User: The target is a DUF1491 family protein from Parvularcula bermudensis.

Target sequence: MTSLKRIVEARGDFFTIVKQGHPEAGVIHVIVGHRGAWTLISEGAGGWVLRLETTARDEIDRTLEREARFDPDHWAIEIEGRLSLDDLAAMI

Starting antibody Fv, numbered sequentially along each chain (H: heavy, L: light; target residues unprefixed): VH: EVQLVESGAEVKKPGASVKVSCKASGYSSSNNRTHWVRQAPGQRLEWMGWIKPKIGTTKYSQKFQDRVTITRDTSASTAYMELSSLRSEDTAIYYCARLESEFVGPGGEYRARFLKYWGQGTLVTVSS VL: QSALTQPASVSGSPGQSITISCTGTSSDIGGDGYVSWFQQHPGKAPKLMLYDVSNRASGVSSRFSGSKSGNTASLTISGLQAEDEADYYCSSLLEDLKAVFGGGTKLTVL

Predicted structure:
């Protein structure tokens, strides 16, 4: 978590914790916002998974609200700026 | 690819406690819950609770919450279920089961969750 | 702990199709929880057959299929074979990943 925040802010982008999870064990979900488009990327067993690309933020919100009911320990992070799967792979 | 191996059968008297172990081997990168489920002879599967092995967080069935304690030893990749104040109706096979998840649907957008890997079961007999 | 309702037994002849029902409420089967089906032979641990209603577990024959309508999930086994004779349990993983199971159905192949 801390290393992602530092990388994003070093690039001049915004990092926001949308939902705080468990610091040691929480699965991480990343919402990337860029020019009115939204991407949901989730931590999976084999690495990061791009789950959704949409202009409808509500679609991402409903997905994460459902997941939080089953796993309340997860994190949701919003990044306003450019972030690739390669950027995320370098962190975890 | 995950294998769960449980401790051996136990014979107990009423009022005693039993502690069943569940050792995981194989693929172990998952931080998924280990569930405990029991089955009395000729009866349904009955959920007892789960533990997240990495952090020790637990959740218990309301039926068992006063008598069950689920713990783990992360260095041994082992979960434990302890049931206290045993009665004859606690005679059952006790299973551990590992929760797994998979992304399904168009583009992998939906997470499915399921109890994929099961231990062989531990028979606990409570007799006077 | 709530229970899901299954018929106590079903039977069929080799080559026939049978369906096992699993009825719950809007809080489990009728909701957005994760419905699974398990096969259990005598003396063995449960084996996952279907997950999230209709997805077959690895190595499970396409003769096994699943569906859901309203508060009822269904397991269908086509082309019945002798080795299909077993107990079958439905389950739902609920909020906070608590689990509930059906009472089980004994399938007899005549």
């Amino acid at each position: 978590m801390t290393s992602l925040k530092r990388i994003v802010e070093a690039r001049g982008d915004f990092f926001t914790i949308v939902k705080q999870g468990h610091p040691e064990a929480g699965v991480i979900h990343v919402i990337v916002g860029h020019r009115g488009a939204w991407t949901l990327i989730s931590e999976g067993a084999g690495g990061w998974v791009l789950r959704l690309e949409t202009t409808a933020r509500d679609e991402i919100d409903r997905t994460l609200e459902r997941e939080a009911r089953f796993d309340p320990d997860h994190w949701a992070i919003e990044i306003e700026g450019r972030l690739s799967l390669d950027d995320l792979a370098a962190m975890i | 690819e995950v294998q769960l191996v449980e401790s051996g059968a136990e014979v107990k008297k009423p009022g005693a406690s039993v502690k069943v172990s569940c050792k995981a081997s194989g693929y172990s990168s998952s931080n998924n819950r280990t569930h405990w489920v029991r089955q009395a002879p000729g009866q349904r599967l009955e959920w007892m609770g789960w533990i997240k092995p990495k952090i020790g967080t637990t959740k218990y069935s309301q039926k068992f919450q006063d008598r069950v304690t689920i713990t783990r030893d992360t260095s041994a990749s082992t979960a434990y279920m302890e049931l206290s104040s045993l009665r004859s109706e606690d005679t059952a096979i006790y299973y551990c089961a590992r929760l797994e998840s998979e992304f399904v649907g168009p583009g992998g957008e939906y997470r499915a969750r399921f109890l994929k890997y099961w231990g062989q079961g531990t028979l606990v007999t409570v007799s006077s | 702990q709530s229970a899901l309702t299954q018929p106590a037994s079903v039977s069929g002849s080799p080559g026939q199709s049978i369906t096992i029902s699993c009825t719950g409420t809007s809080s489990d089967i009728g909701g957005d929880g994760y419905v699974s089906w398990f096969q259990q032979h005598p003396g063995k641990a449960p084996k996952l057959m279907l997950y999230d209603v209709s997805n077959r577990a690895s190595g499970v024959s396409s003769r096994f299929s699943g569906s859901k309508s309203g508060n009822t999930a269904s397991l269908t086994i086509s082309g019945l074979q002798a080795e299909d004779e077993a107990d079958y349990y439905c389950s739902s993983l609920l909020e906070d990943l608590k689990a509930v199971f059906g009472g089980g159905t004994k399938l007899t192949v005549l």

Advisor: Every structure and binding outcome here is a prediction from a modelled interface, not a measurement.

User: Round 1 is H:G108->I + L:Y34->D. The glycine grazes V49 and R51; the tyrosine hydrogen-bonds to R66 and rests against R66 and F70. What happens?

Advisor: Predicted affinity decreases. No reliable pose emerges, so the cause is uncertain, though aspartate cannot cover F70 as a ring does.

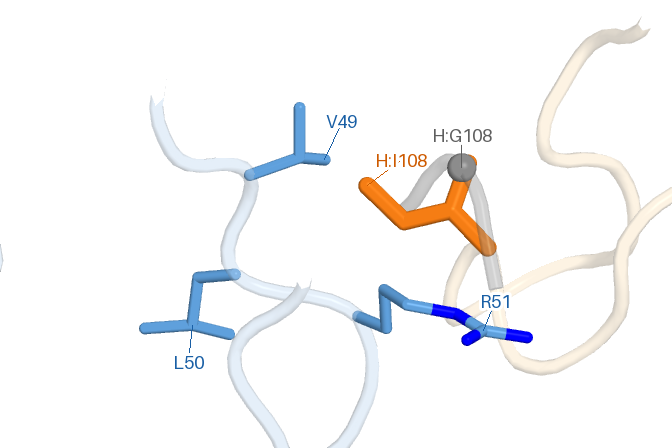
H:G108->I near V49, L50 and R51, with old side chains gray, new ones orange and target residues blue. In every panel, a dashed line is a polar contact in that particular model; the text goes by what most predictions agree on, which may be fewer bonds.

User: Round 2 is H:Y27->S + H:R113->S. The tyrosine only brushes A45, and the arginine E67, F70 and D71.

Advisor: The calculation disfavors the pair. The binder's placement is uncertain, and such faint original contacts don't explain the loss.

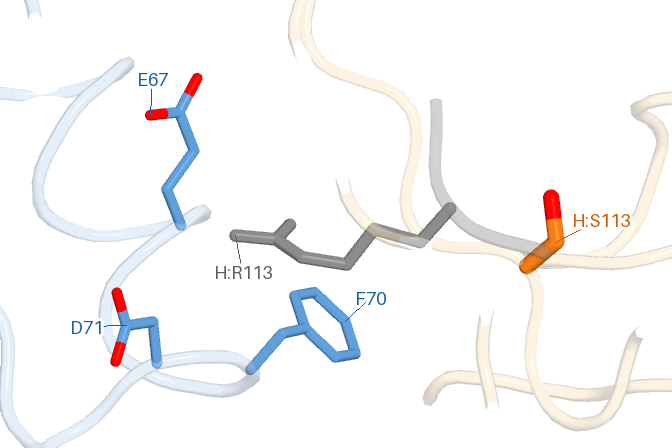
H:R113->S beside E67, F70 and D71.

User: Round 3 tries H:S29->Y + H:E109->R. The serine skims A45; the glutamate touches L52 and hydrogen-bonds to R51 through its backbone.

Advisor: Predicted affinity holds steady. H:R109 keeps both contacts and adds a salt bridge to E59, while H:Y29 grazes E43. H:R111 stops packing against E67, perhaps offsetting the gain.

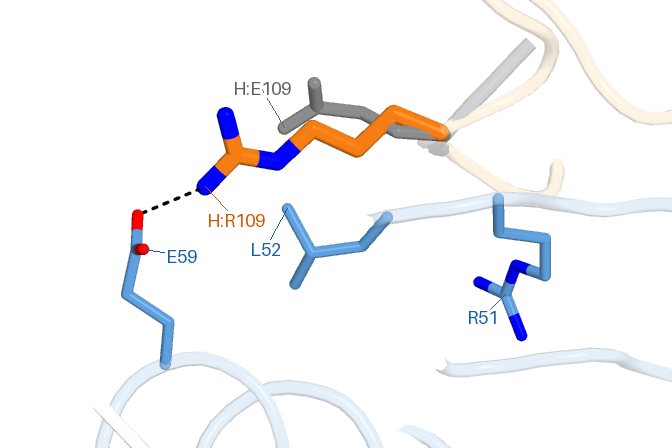
H:E109->R with R51, L52 and E59.

User: What about round 4, H:Y110->W + L:D32->G? The tyrosine brushes R51. The aspartate salt-bridges R66 and R69, touches R66 and F70, and makes a backbone hydrogen bond to R66.

Advisor: The modelled interaction gets weaker. H:W110 reaches R66, but L:G32 retains only the backbone bond. Losing the acid beside the target's arginines probably outweighs the new packing.

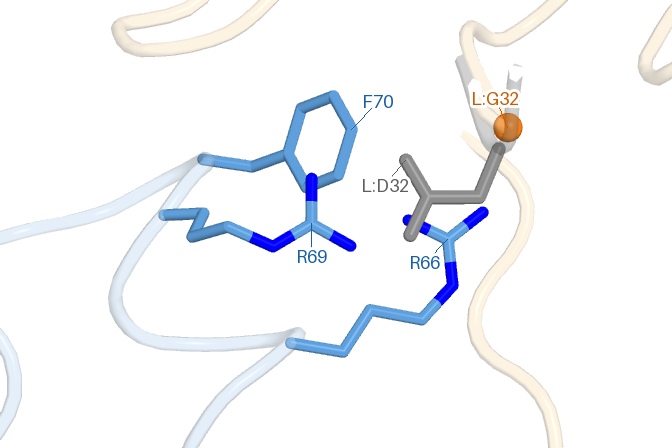
L:D32->G with R66, R69 and F70.

User: Round 5 is L:D32->V + L:Y34->K, replacing that aspartate and the tyrosine against R66 and F70.

Advisor: The predicted effect is strongly negative, with no dependable pose. Removing an acid and adding a positive charge near R66 and R69 plausibly turns attraction into repulsion.

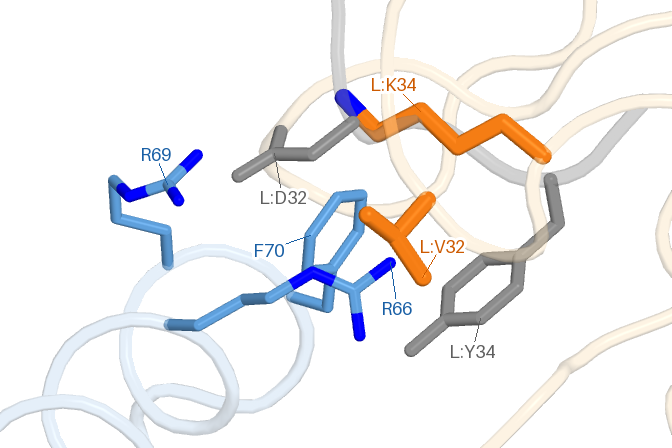
L:D32->V + L:Y34->K laid onto the earlier pose, near R66, R69 and F70.

User: Round 6 is H:F103->Y + H:R113->Y. The phenylalanine lies against S42, V49 and R51; the arginine skims E67, F70 and D71.

Advisor: Predicted affinity increases, making this the running best. H:Y103 keeps its packing, extends to E43 and G44, and hydrogen-bonds to the E43 backbone; H:Y113 makes only faint contact. H:R111 shifts from E67 and the like-charged R51 to V27 and a salt bridge with D71, and the H:G108 backbone bonds to R51. The added hydroxyl and relieved repulsion may both help.

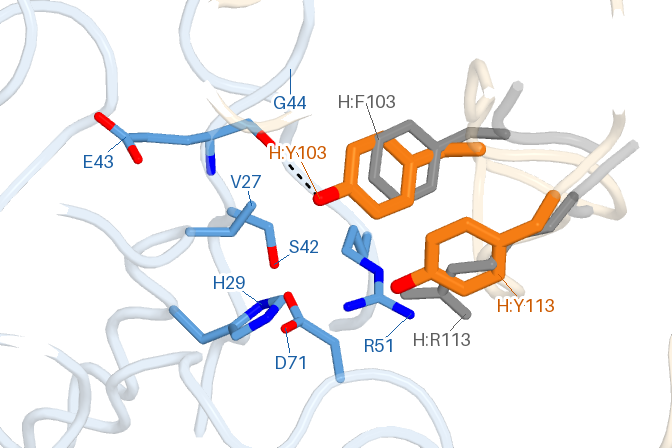
H:F103->Y + H:R113->Y with V27, H29, S42, E43, G44, R51 and D71.

User: From that design, round 7 tries H:S101->R + H:Y110->E. The serine has no lasting contact, and the tyrosine brushes R51.

Advisor: This is expected to reduce affinity sharply. H:R101 grazes V27 and E43, and H:E110 grazes R51. H:E109 loses L52, while H:R111 leaves V27 for H29 and E67, nearing R51 again. The loop may be rearranging unfavorably.

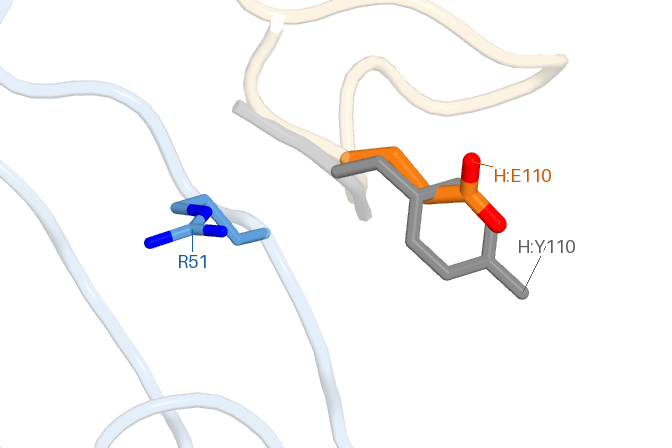
H:Y110->E beside R51.

User: Round 8 is H:Y103->F + H:E109->Y. The tyrosine bonds to the E43 backbone; the glutamate contacts R51 and L52, near the like-charged E59.

Advisor: The predicted effect is negative. H:Y109 gains a hydrogen bond to T63, but H:F103 loses E43 and G44, and H:R111 leaves V27. This fits a useful hydroxyl at H:103 without isolating it.

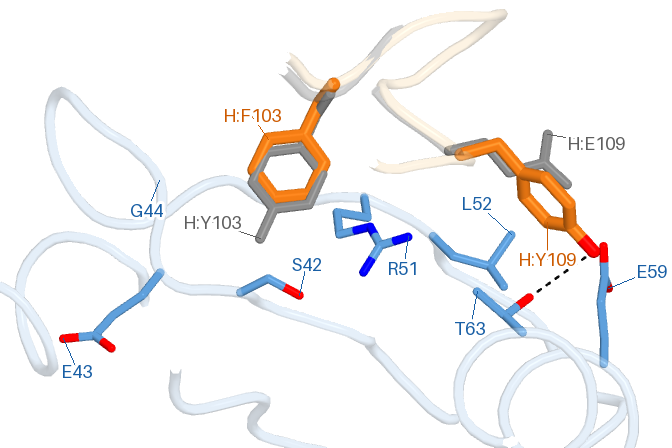
H:Y103->F + H:E109->Y with S42, E43, G44, R51, L52, E59 and T63.

User: And round 9, L:D32->Y + L:D96->V? L:D32 contacts R66 and F70 and salt-bridges R69; L:D96 bonds to R69 backbone to backbone.

Advisor: Predicted affinity drops. L:V96 keeps its backbone bond and reaches P72. L:Y32 covers R66 and F70 but loses the polar links, and the H:K52 salt bridge to D71 disappears. Packing seems a poor substitute for charge pairing here.

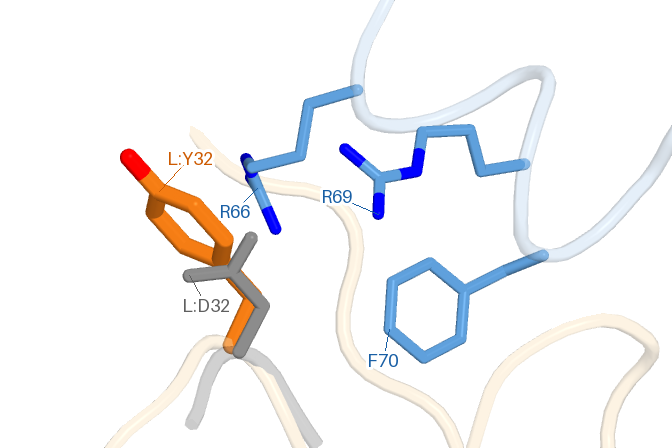
L:D32->Y with R66, R69 and F70.

User: Round 10 is H:Y110->R + H:R111->P. The tyrosine skims R51; the arginine touches V27 and salt-bridges D71.

Advisor: The calculation shows no clear preference. H:R110 skims R51 and H:P111 settles against E67. H:E109 loses L52, and the backbone bonds from H:G108 to R51 and L:D32 to R66 vanish. The arginine at H:111 appears replaceable.

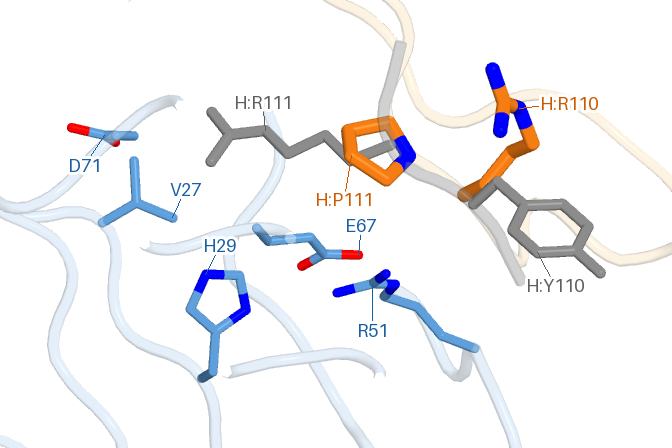
H:Y110->R + H:R111->P with V27, H29, R51, E67 and D71.

User: Round 11 tries H:R111->T + L:E95->Y. The arginine contacts V27 and D71; the glutamate lies along R69 and salt-bridges it.

Advisor: The modelled interaction weakens. H:T111 hydrogen-bonds to E67, L:Y95 hydrogen-bonds to R69, and both L:Y95 and H:Y113 meet F70. However, the L:E95 salt bridge goes, as do the links from H:K52 to D71 and H:K54 to E24. Neutral hydrogen bonds probably cannot repay the lost charge pairs.

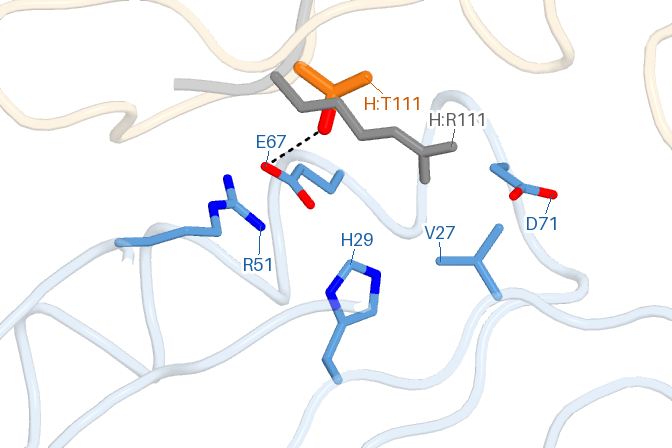
H:R111->T with V27, H29, R51, E67 and D71.

User: Round 12 is H:Y27->R + L:E95->L. The tyrosine now hydrogen-bonds to the A45 backbone, and the glutamate pairs with R69.

Advisor: The calculation strongly disfavors it. H:R27 finds no stable partner, L:L95 touches R69 and F70 without a salt bridge, and H:K52 again loses D71. Both replacements of L:E95 suggest its charge matters, though neither comes alone.

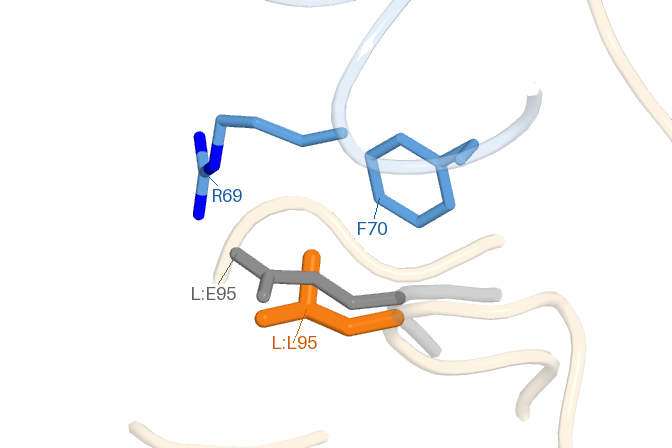
L:E95->L with R69 and F70.

User: Round 13 is H:Y110->E + H:R111->L. The tyrosine brushes R51; the arginine contacts V27 and D71.

Advisor: This is expected to enhance affinity, and it becomes the running best. H:L111 nestles against E67, while H:E110 only grazes R51. Exchanging a positive charge for leucine and adding an acid may suit the surroundings of R51. Since H:E110 also appears in round 7, its effect seems to depend on the accompanying edit.

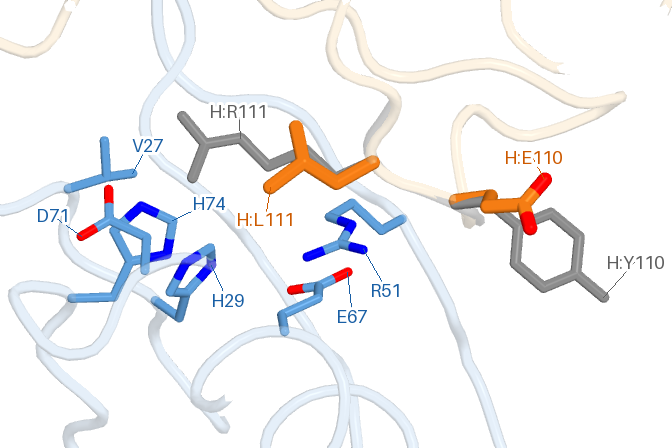
H:Y110->E + H:R111->L with V27, H29, R51, E67, D71 and H74.

User: Building on that, round 14 is H:G108->V + L:L94->D. The glycine skims R51, and the leucine F70.

Advisor: Predicted affinity falls. H:V108 gains packing against V49 and L:D94 still skims F70, so the contacts don't explain it. The loop may need glycine's flexibility, which would also fit round 1.

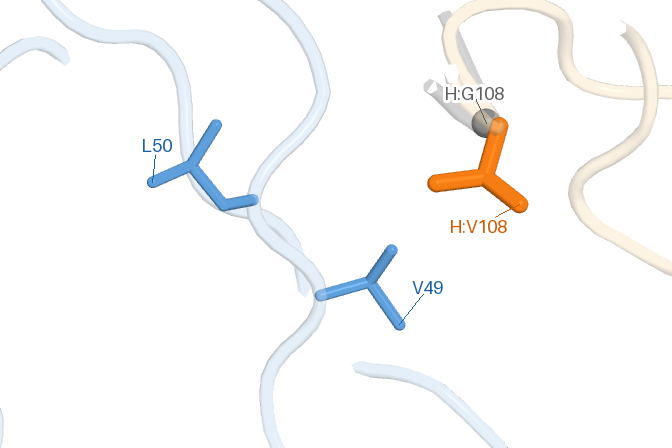
H:G108->V near V49 and L50.

User: Round 15 tries L:Y34->F + L:D96->G. The tyrosine hydrogen-bonds to R66 and touches F70; the aspartate's backbone bonds to R69.

Advisor: The predicted effect is neutral, so neither edit is kept. L:F34 rests against R66 and F70, and L:G96 preserves the backbone bond. The ring apparently matters more than its hydroxyl, and the backbone at L:96 more than its side chain.

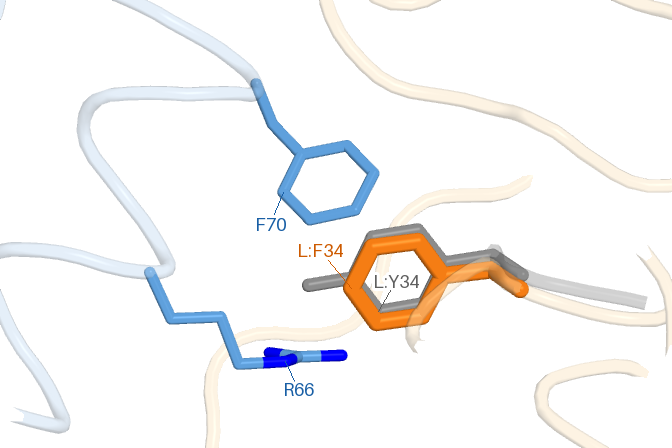
L:Y34->F with R66 and F70.

User: Round 16 is H:L111->T + L:L93->M. The first leucine sits against E67; the second brushes F70.

Advisor: The modelled interaction gets much weaker. H:T111 touches E67 and hydrogen-bonds to it and R51, L:M93 still brushes F70, and H:Y113 moves against F70. Yet H:K52 loses its D71 salt bridge, as in the other H:T111 variant, which may contribute.

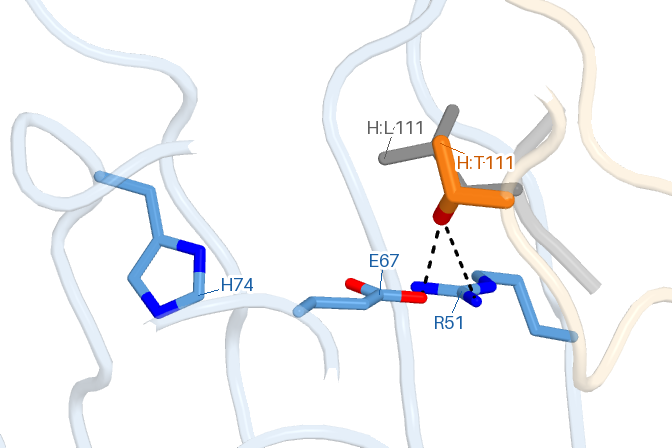
H:L111->T with R51, E67 and H74.

User: Round 17 is H:G107->L + H:E110->P. The glycine grazes L50 and R51, and the glutamate R51.

Advisor: Predicted affinity is essentially unchanged. H:L107 leans on R51 and H:P110 grazes it, while H:K54 loses its bond to the E24 backbone. Gain and loss may cancel, and the acid at H:110 seems dispensable.

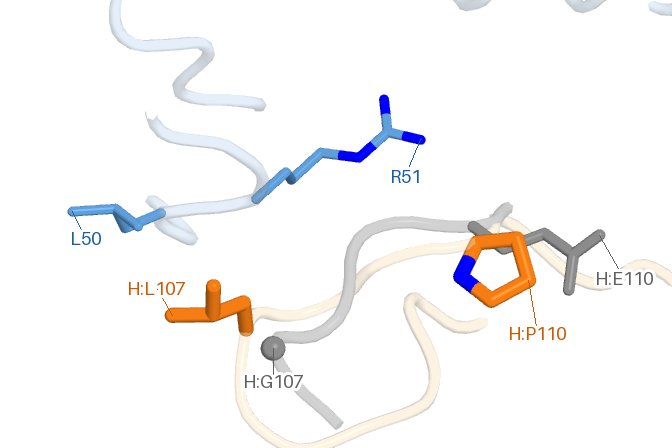
H:G107->L + H:E110->P with L50 and R51.

User: Which design is best overall, and what does this target want?

Advisor: The round 13 design, carrying H:F103->Y + H:Y110->E + H:R111->L + H:R113->Y, has a confidently modelled interface and much higher predicted affinity than the start.

Final sequence: VH: EVQLVESGAEVKKPGASVKVSCKASGYSSSNNRTHWVRQAPGQRLEWMGWIKPKIGTTKYSQKFQDRVTITRDTSASTAYMELSSLRSEDTAIYYCARLESEYVGPGGEELAYFLKYWGQGTLVTVSS VL: QSALTQPASVSGSPGQSITISCTGTSSDIGGDGYVSWFQQHPGKAPKLMLYDVSNRASGVSSRFSGSKSGNTASLTISGLQAEDEADYYCSSLLEDLKAVFGGGTKLTVL

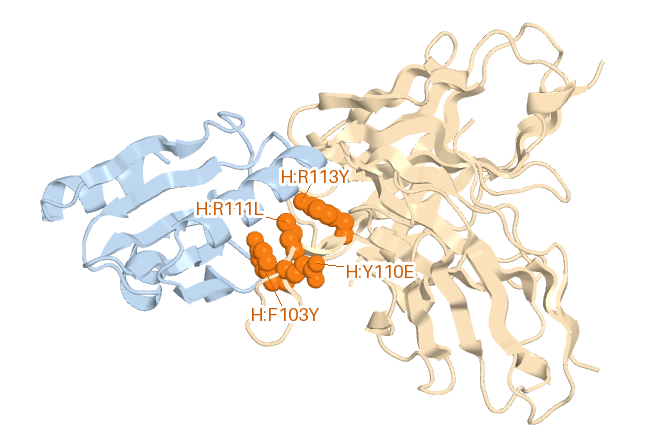
The final complex, with the target pale blue, the binder pale orange and changed side chains as orange spheres.

The predictions favor matched charges: acids at L:32 and L:95 facing R66 and R69, with H:R33 facing D71 and H:K52 facing D71 and D73. They favor tyrosine at H:103, covering S42, V49 and R51 while bonding to the E43 backbone, leucine at H:111 against E67, and an aromatic ring at L:34 beside F70.

L:L97 against F70 and H:I55 against H22 and A25 add untested nonpolar packing. H:109 and L:96 hydrogen-bond through their backbones and appear more tolerant of side-chain changes.

With the caution that every edit comes paired, the predictions argue against removing the acids at L:32 or L:95, a charged residue at L:34, branched side chains at H:108, threonine at H:111, and changes that separate H:K52 from D71.